Biochemist: A glutamate on one helix of the target, the Actinomycetes sigma factor SigM, lies between two lysines of our 63-residue minibinder.

Target: MTERIDSALGERTDAELLAAHAAGEPTAFATLIHRHQEHLWLTARRTSYTPEDASDALQEALLSAHRTAGSFRADAAVRSWLHKIVVNACLDRIRRNKARPSVPLSENESHEPVSPRDRISESETSILVRQALMTLPPDQRAAVVVVDMEGYSVADAAALLGVPTGTVKSRCARGRLKLSTQLAYLKDAGNRI

Starting binder: MSEKEKRKEKIKELKKALDEMEEDMKEILKELKEEGDYDAAEKIKEIYQNKKFLFKILIDPLE

A model of the two together, with the target as the first chain:
Amino acid sequence: MTERIDSALGERTDAELLAAHAAGEPTAFATLIHRHQEHLWLTARRTSYTPEDASDALQEALLSAHRTAGSFRADAAVRSWLHKIVVNACLDRIRRNKARPSVPLSENESHEPVSPRDRISESETSILVRQALMTLPPDQRAAVVVVDMEGYSVADAAALLGVPTGTVKSRCARGRLKLSTQLAYLKDAGNRI
Amino acid sequence: MSEKEKRKEKIKELKKALDEMEEDMKEILKELKEEGDYDAAEKIKEIYQNKKFLFKILIDPLE
Repeated sequence: MTERIDSALGERTDAELLAAHAAGEPTAFATLIHRHQEHLWLTARRTSYTPEDASDALQEALLSAHRTAGSFRADAAVRSWLHKIVVNACLDRIRRNKARPSVPLSENESHEPVSPRDRISESETSILVRQALMTLPPDQRAAVVVVDMEGYSVADAAALLGVPTGTVKSRCARGRLKLSTQLAYLKDAGNRI
Repeated sequence: MSEKEKRKEKIKELKKALDEMEEDMKEILKELKEEGDYDAAEKIKEIYQNKKFLFKILIDPLE
């Protein structure tokens, strides 16, 4: 019974890890990032057009977070702060790539292994959702990802994205409409249940 | 009972099942991360989030 409380108290919070990093502890930042790695990567992958762009944006974001940890304000959750840095890095890269386009599509295809058929059905849903997200304008995609997939309130998403709440609401509404139209065929395909 | 009411009840049951699944997935994710299996944690989180998202936009868009 009491062992659960002792175990929970033995782990440092996100805020404690970030403060330890800012104070010079060599492993604290890595510990913090490993704790958040799965959702930060998913955010980057859903926002970016290619896995290479997602990886580059995430790397830039983590370097920025590493450098600016001392400026973190305790009135916000560390998770939300990291998430904001990642999303903004992804959007900044999209804007830069529009100005100086590259040809990443062939490299993206060469870096993704093909799974066996039984495992393809699991990754197939993820691929379809990701492909549909890529049809959205980047600002609508970011809003849908943050609100509808990652569960942020409209108010928290507005703060994260640096736009008014009305803008988040309209981006989500337009993005959802496009996605529900594009993905409506899954209702028919999944109706085997 | 109308077919519309039967459908609404089924949707309510699915929402409850998704909430229960979310709590189980949080426990599994915690265990996987404690074991250092971040790749499995990422995959399981993605599967859950995609299913919850598809339910939201295709089945119950008012949520």

Structural biologist: That is target E38. All structures here are computed, and every verdict on binding rests on a prediction rather than a measurement.

Biochemist: The first binder mutation is F53L. The phenylalanine rests against target V129, V144, D148, M149 and L179.

Structural biologist: It comes out ahead in the prediction and becomes the baseline. Leucine keeps M149 and L179, while binder K56 and I57 gain target R176. The smaller side chain may let the helix settle better.

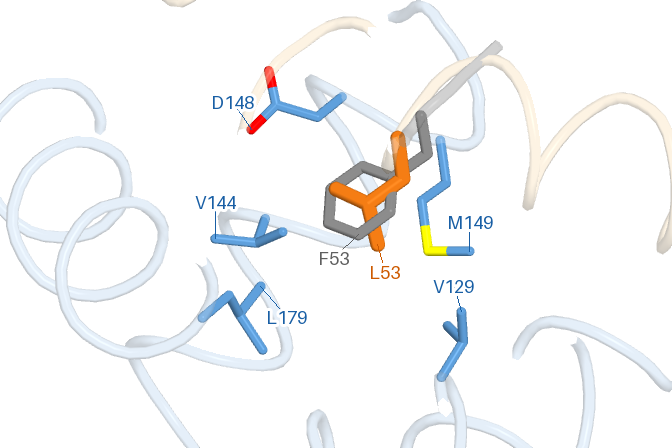
F53L beside target V129, V144, D148, M149 and L179, with the old side chain gray, the new orange and target residues blue. Dashes in these pictures mark polar contacts in a single prediction; the text follows the consensus of the predictions, so the two can differ.

Biochemist: Next is L54I, at a leucine touching target V129 and L186.

Structural biologist: That underperforms in silico. Isoleucine holds V129 but loses L186, perhaps because branching near the backbone limits its reach.

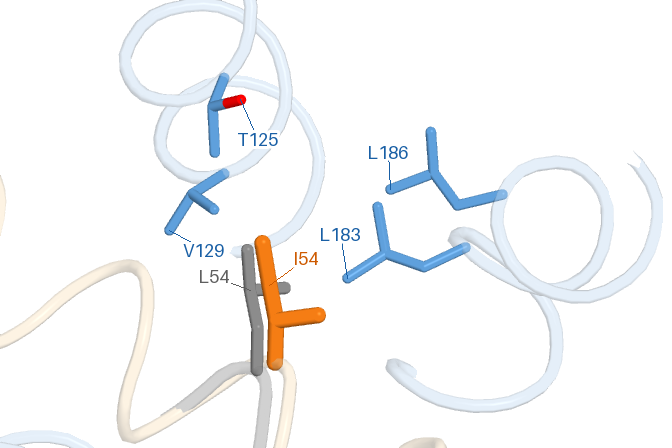
L54I with target T125, V129, L183 and L186.

Biochemist: And Y38N? The tyrosine lies against target H34 and Q37.

Structural biologist: It is predicted to impair binding. Asparagine only grazes those residues, apparently offering little in place of the ring.

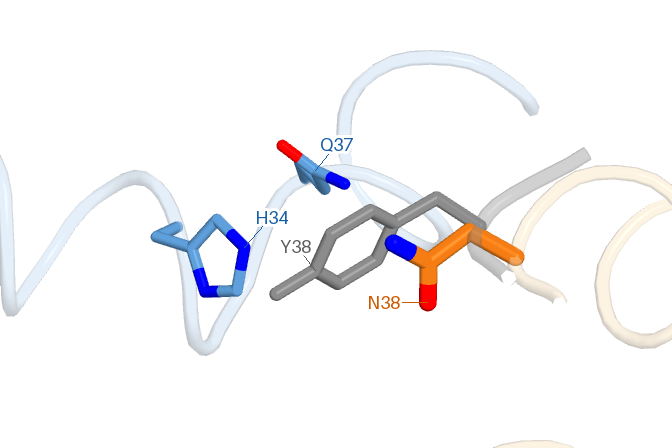
Y38N with target H34 and Q37.

Biochemist: I57T changes an isoleucine contacting target R176, L179 and S180.

Structural biologist: This design falls behind in the prediction. Threonine loses R176, a backbone hydrogen bond forms to S180, and the binder shifts, breaking its K33 salt bridge to target E38. A hydroxyl may suit the greasy L179 poorly.

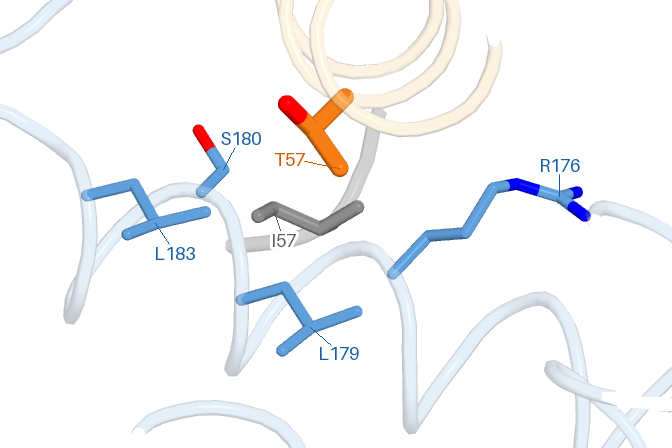
I57T with target R176, L179, S180 and L183.

Biochemist: What about E42D? The glutamate hydrogen-bonds to target W41 and touches both it and L42.

Structural biologist: It underperforms badly in silico, with no reliable placement of the binder. Aspartate keeps the charge but is a carbon shorter, so length probably matters.

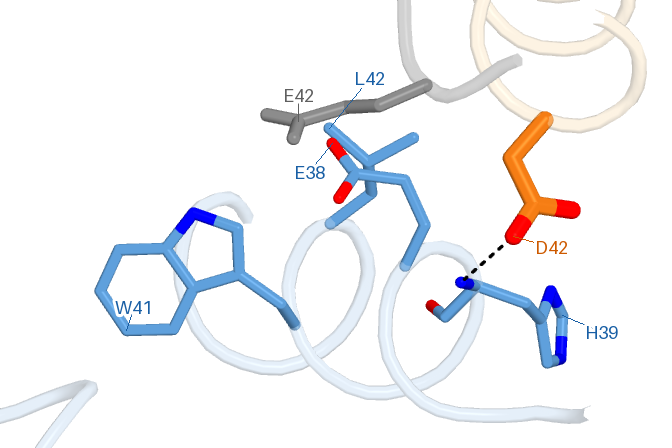
E42D with target E38, H39, W41 and L42.

Biochemist: E34S replaces a glutamate with no lasting target contact.

Structural biologist: Predicted binding is essentially unchanged. Serine finds no steady partner either, so the baseline stays.

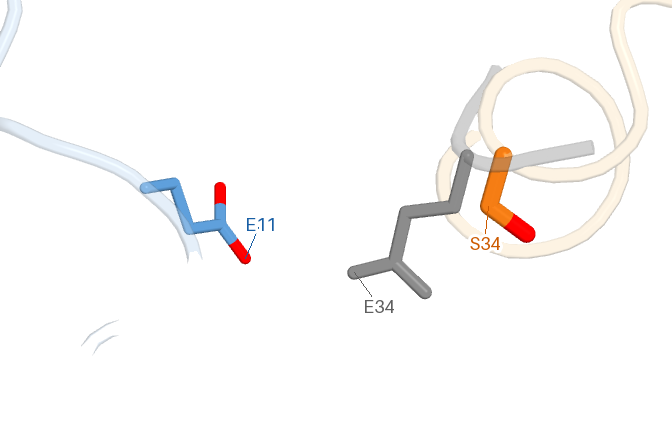
E34S with target E11.

Biochemist: Now K45L. The lysine leans on target E38 and L42, salt-bridges to E38 and sits near R79.

Structural biologist: It is predicted to improve binding greatly and joins the baseline. Leucine nestles against E38, H39 and L42, and binder Q49 gains a hydrogen bond to target E150. Nonpolar packing, without a positive charge near R79, seems worth more than the salt bridge.

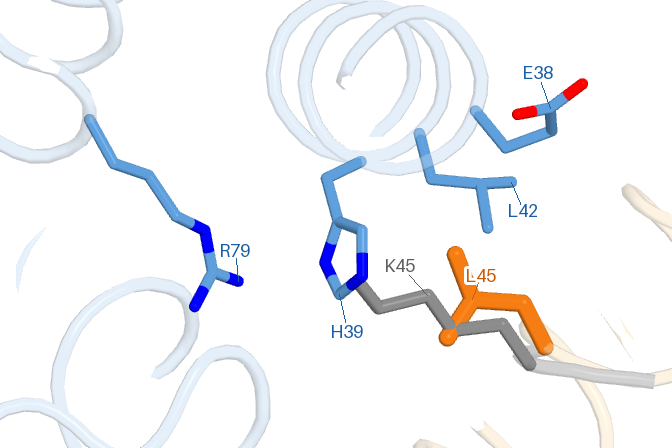
K45L with target E38, H39, L42 and R79.

Biochemist: How does E42D fare on this baseline, where the glutamate still meets target W41 and L42?

Structural biologist: It again comes out far behind in the prediction. Aspartate touches only E38, and binder K33 loses its hydrogen bonds to the target backbone. That supports the argument from length.

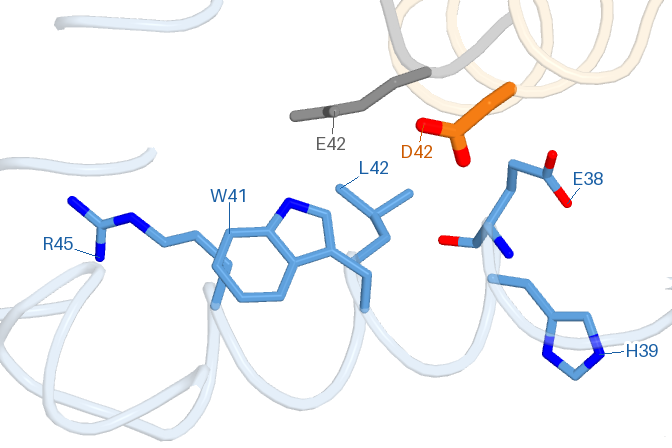
E42D with target E38, H39, W41, L42 and R45.

Biochemist: Then K33L. This lysine hydrogen-bonds to the backbone of target H34 and R35 and salt-bridges to E38.

Structural biologist: The design strongly underperforms in silico, and its docking is uncertain. Leucine's side chain can make none of those polar bonds, which likely explains it.

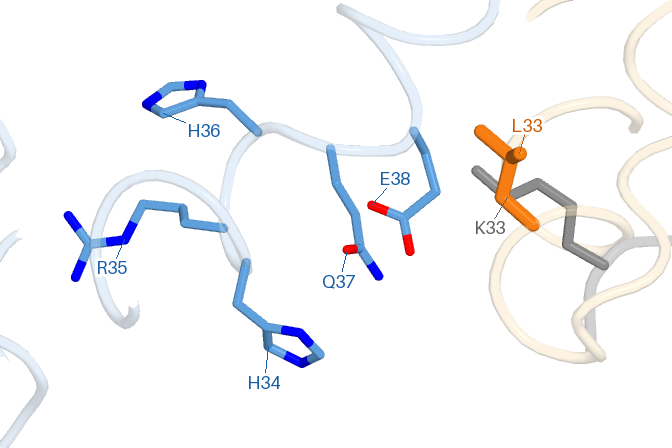
K33L with target H34, R35, H36, Q37 and E38.

Biochemist: Consider L45I+L53F+I57F. On the target, the first position touches E38, H39 and L42, the second M149 and L179, and the third R176, L179 and S180.

Structural biologist: Together they are predicted to impair binding severely. I45 keeps the same partners, F53 regains its broad patch and F57 loses S180, while binder L54 leaves target L186. Two rings might crowd the helix, but no single mutation can be blamed.

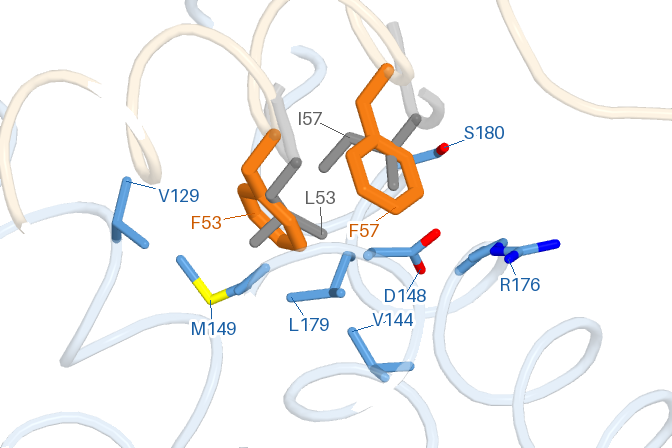
L53F+I57F with target V129, V144, D148, M149, R176, L179 and S180.

Biochemist: K33H returns to the lysine bonded to target H34, R35 and E38.

Structural biologist: It comes out level in the prediction and is not kept. Histidine hydrogen-bonds to H34 and E38, suggesting that polar bonding can stand in for the salt bridge.

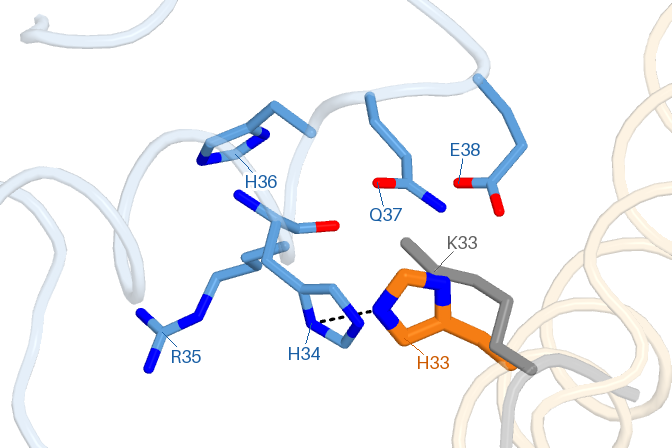
K33H with target H34, R35, H36, Q37 and E38.

Biochemist: And Y38S? The tyrosine now hydrogen-bonds to target H34 as well as touching it.

Structural biologist: It matches the baseline in silico, so tyrosine stays. Serine hydrogen-bonds to target Q37, which may compensate as asparagine did not, although the baselines differ.

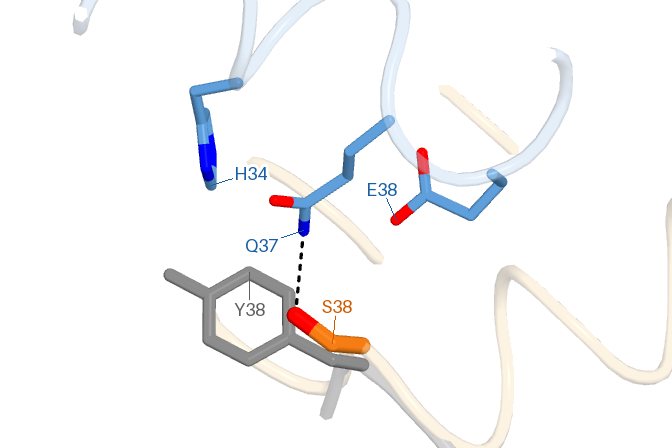
Y38S with target H34, Q37 and E38.

Biochemist: N50D alters an asparagine that hydrogen-bonds to target S126 and touches V129.

Structural biologist: The prediction hardly moves, and asparagine remains. Aspartate keeps both partners and adds a salt bridge to target R46; the contacts don't explain why that brings no gain.

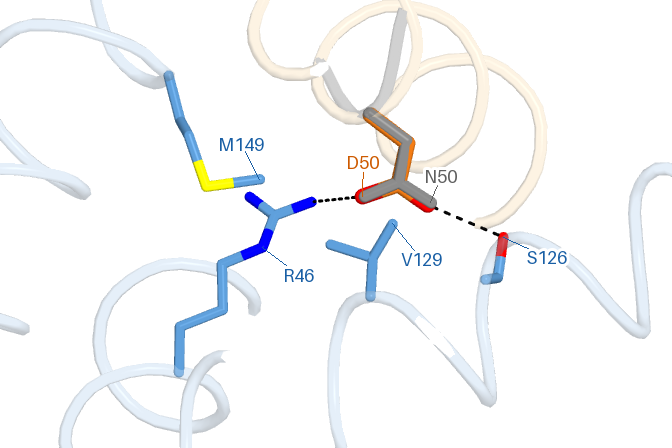
N50D with target R46, S126, V129 and M149.

Biochemist: What of L45E, at the leucine against target E38, H39 and L42?

Structural biologist: A large loss of binding is predicted. Glutamate still touches H39 and L42 but brings its negative charge close to E38, probably repelling it.

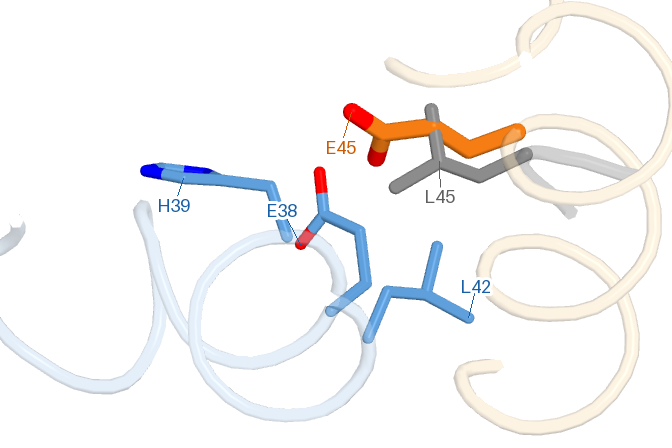
L45E with target E38, H39 and L42.

Biochemist: Take K33Y+I47S+Q49G. The lysine bonds to target H34, R35 and E38, the isoleucine touches E122, and the glutamine hydrogen-bonds to R46, E150 and the M149 backbone.

Structural biologist: The combination lands far behind in the prediction, without a dependable binding arrangement. Glycine removes a well-connected side chain and tends to weaken helices, but any of the three could contribute.

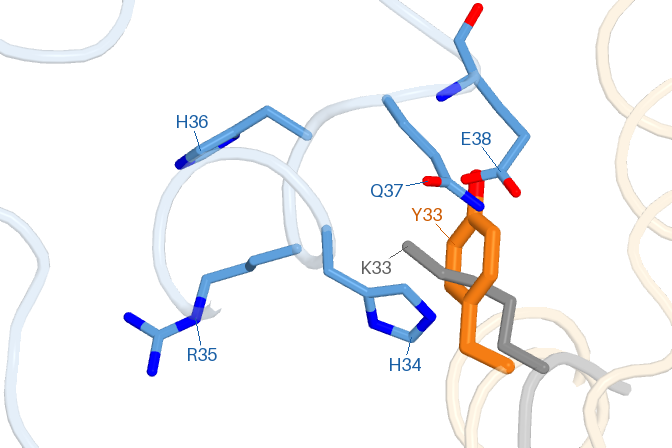
K33Y, overlaid on the baseline's pose, with target H34, R35, H36, Q37 and E38.

Biochemist: And L29Y+E46D+I57V? The leucine has no steady partner, the glutamate touches target L42 and salt-bridges to R130, and the isoleucine meets R176, L179 and S180.

Structural biologist: This outperforms the baseline in silico and replaces it. Y29 hydrogen-bonds to target E38 and lies against H39. D46 salt-bridges to R46 and hydrogen-bonds to S126. V57 keeps R176 and L179, with a backbone bond to S180. The new polar contacts plausibly help, though credit can't be divided.

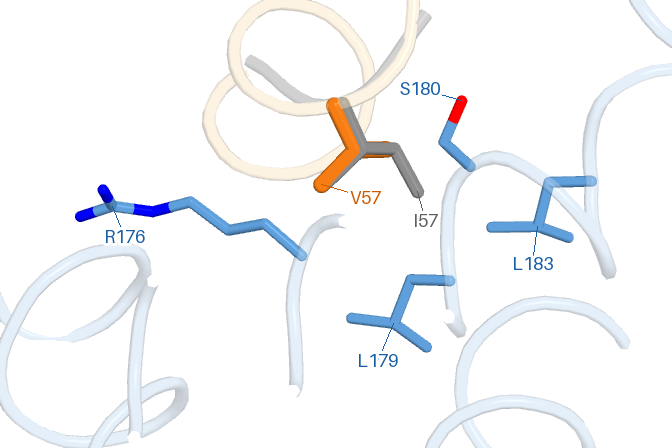
I57V with target R176, L179, S180 and L183.

Biochemist: Which design is best overall?

Structural biologist: That one, carrying L29Y+K45L+E46D+F53L+I57V. It is predicted to bind far better than the start, with a confidently modelled interface.

Final binder: MSEKEKRKEKIKELKKALDEMEEDMKEIYKELKEEGDYDAAEKILDIYQNKKLLFKVLIDPLE

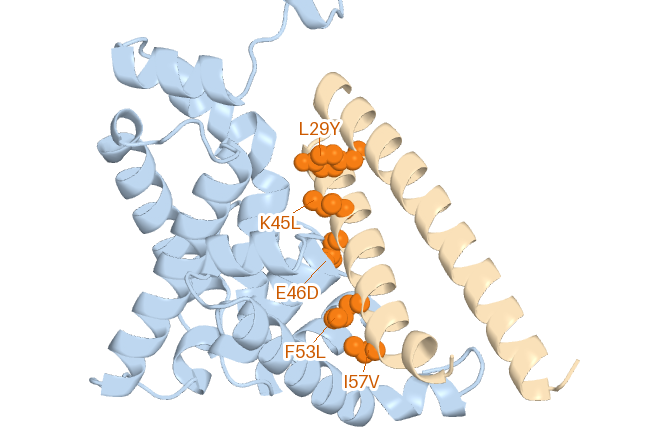
The final complex, target pale blue and binder pale orange, with changed side chains as orange spheres.

Biochemist: So what does this target want?

Structural biologist: Around target E38, the predictions favor leucine at binder position 45 and a hydrogen-bond donor, lysine or histidine, at 33. Position 42 prefers glutamate to aspartate, although its bond to target W41 is absent from the final design. Along target V129, M149 and L179, they favor leucines at binder 53 and 54 and a modest nonpolar side chain at 57. Binder Y29, D46 and Q49 supply polar contacts, though none is tested alone.

Binder positions 34 and 50 tolerate the substitutions tried. The predictions argue against an acid at 45, leucine at 33, asparagine at 38, isoleucine at 54 and threonine at 57.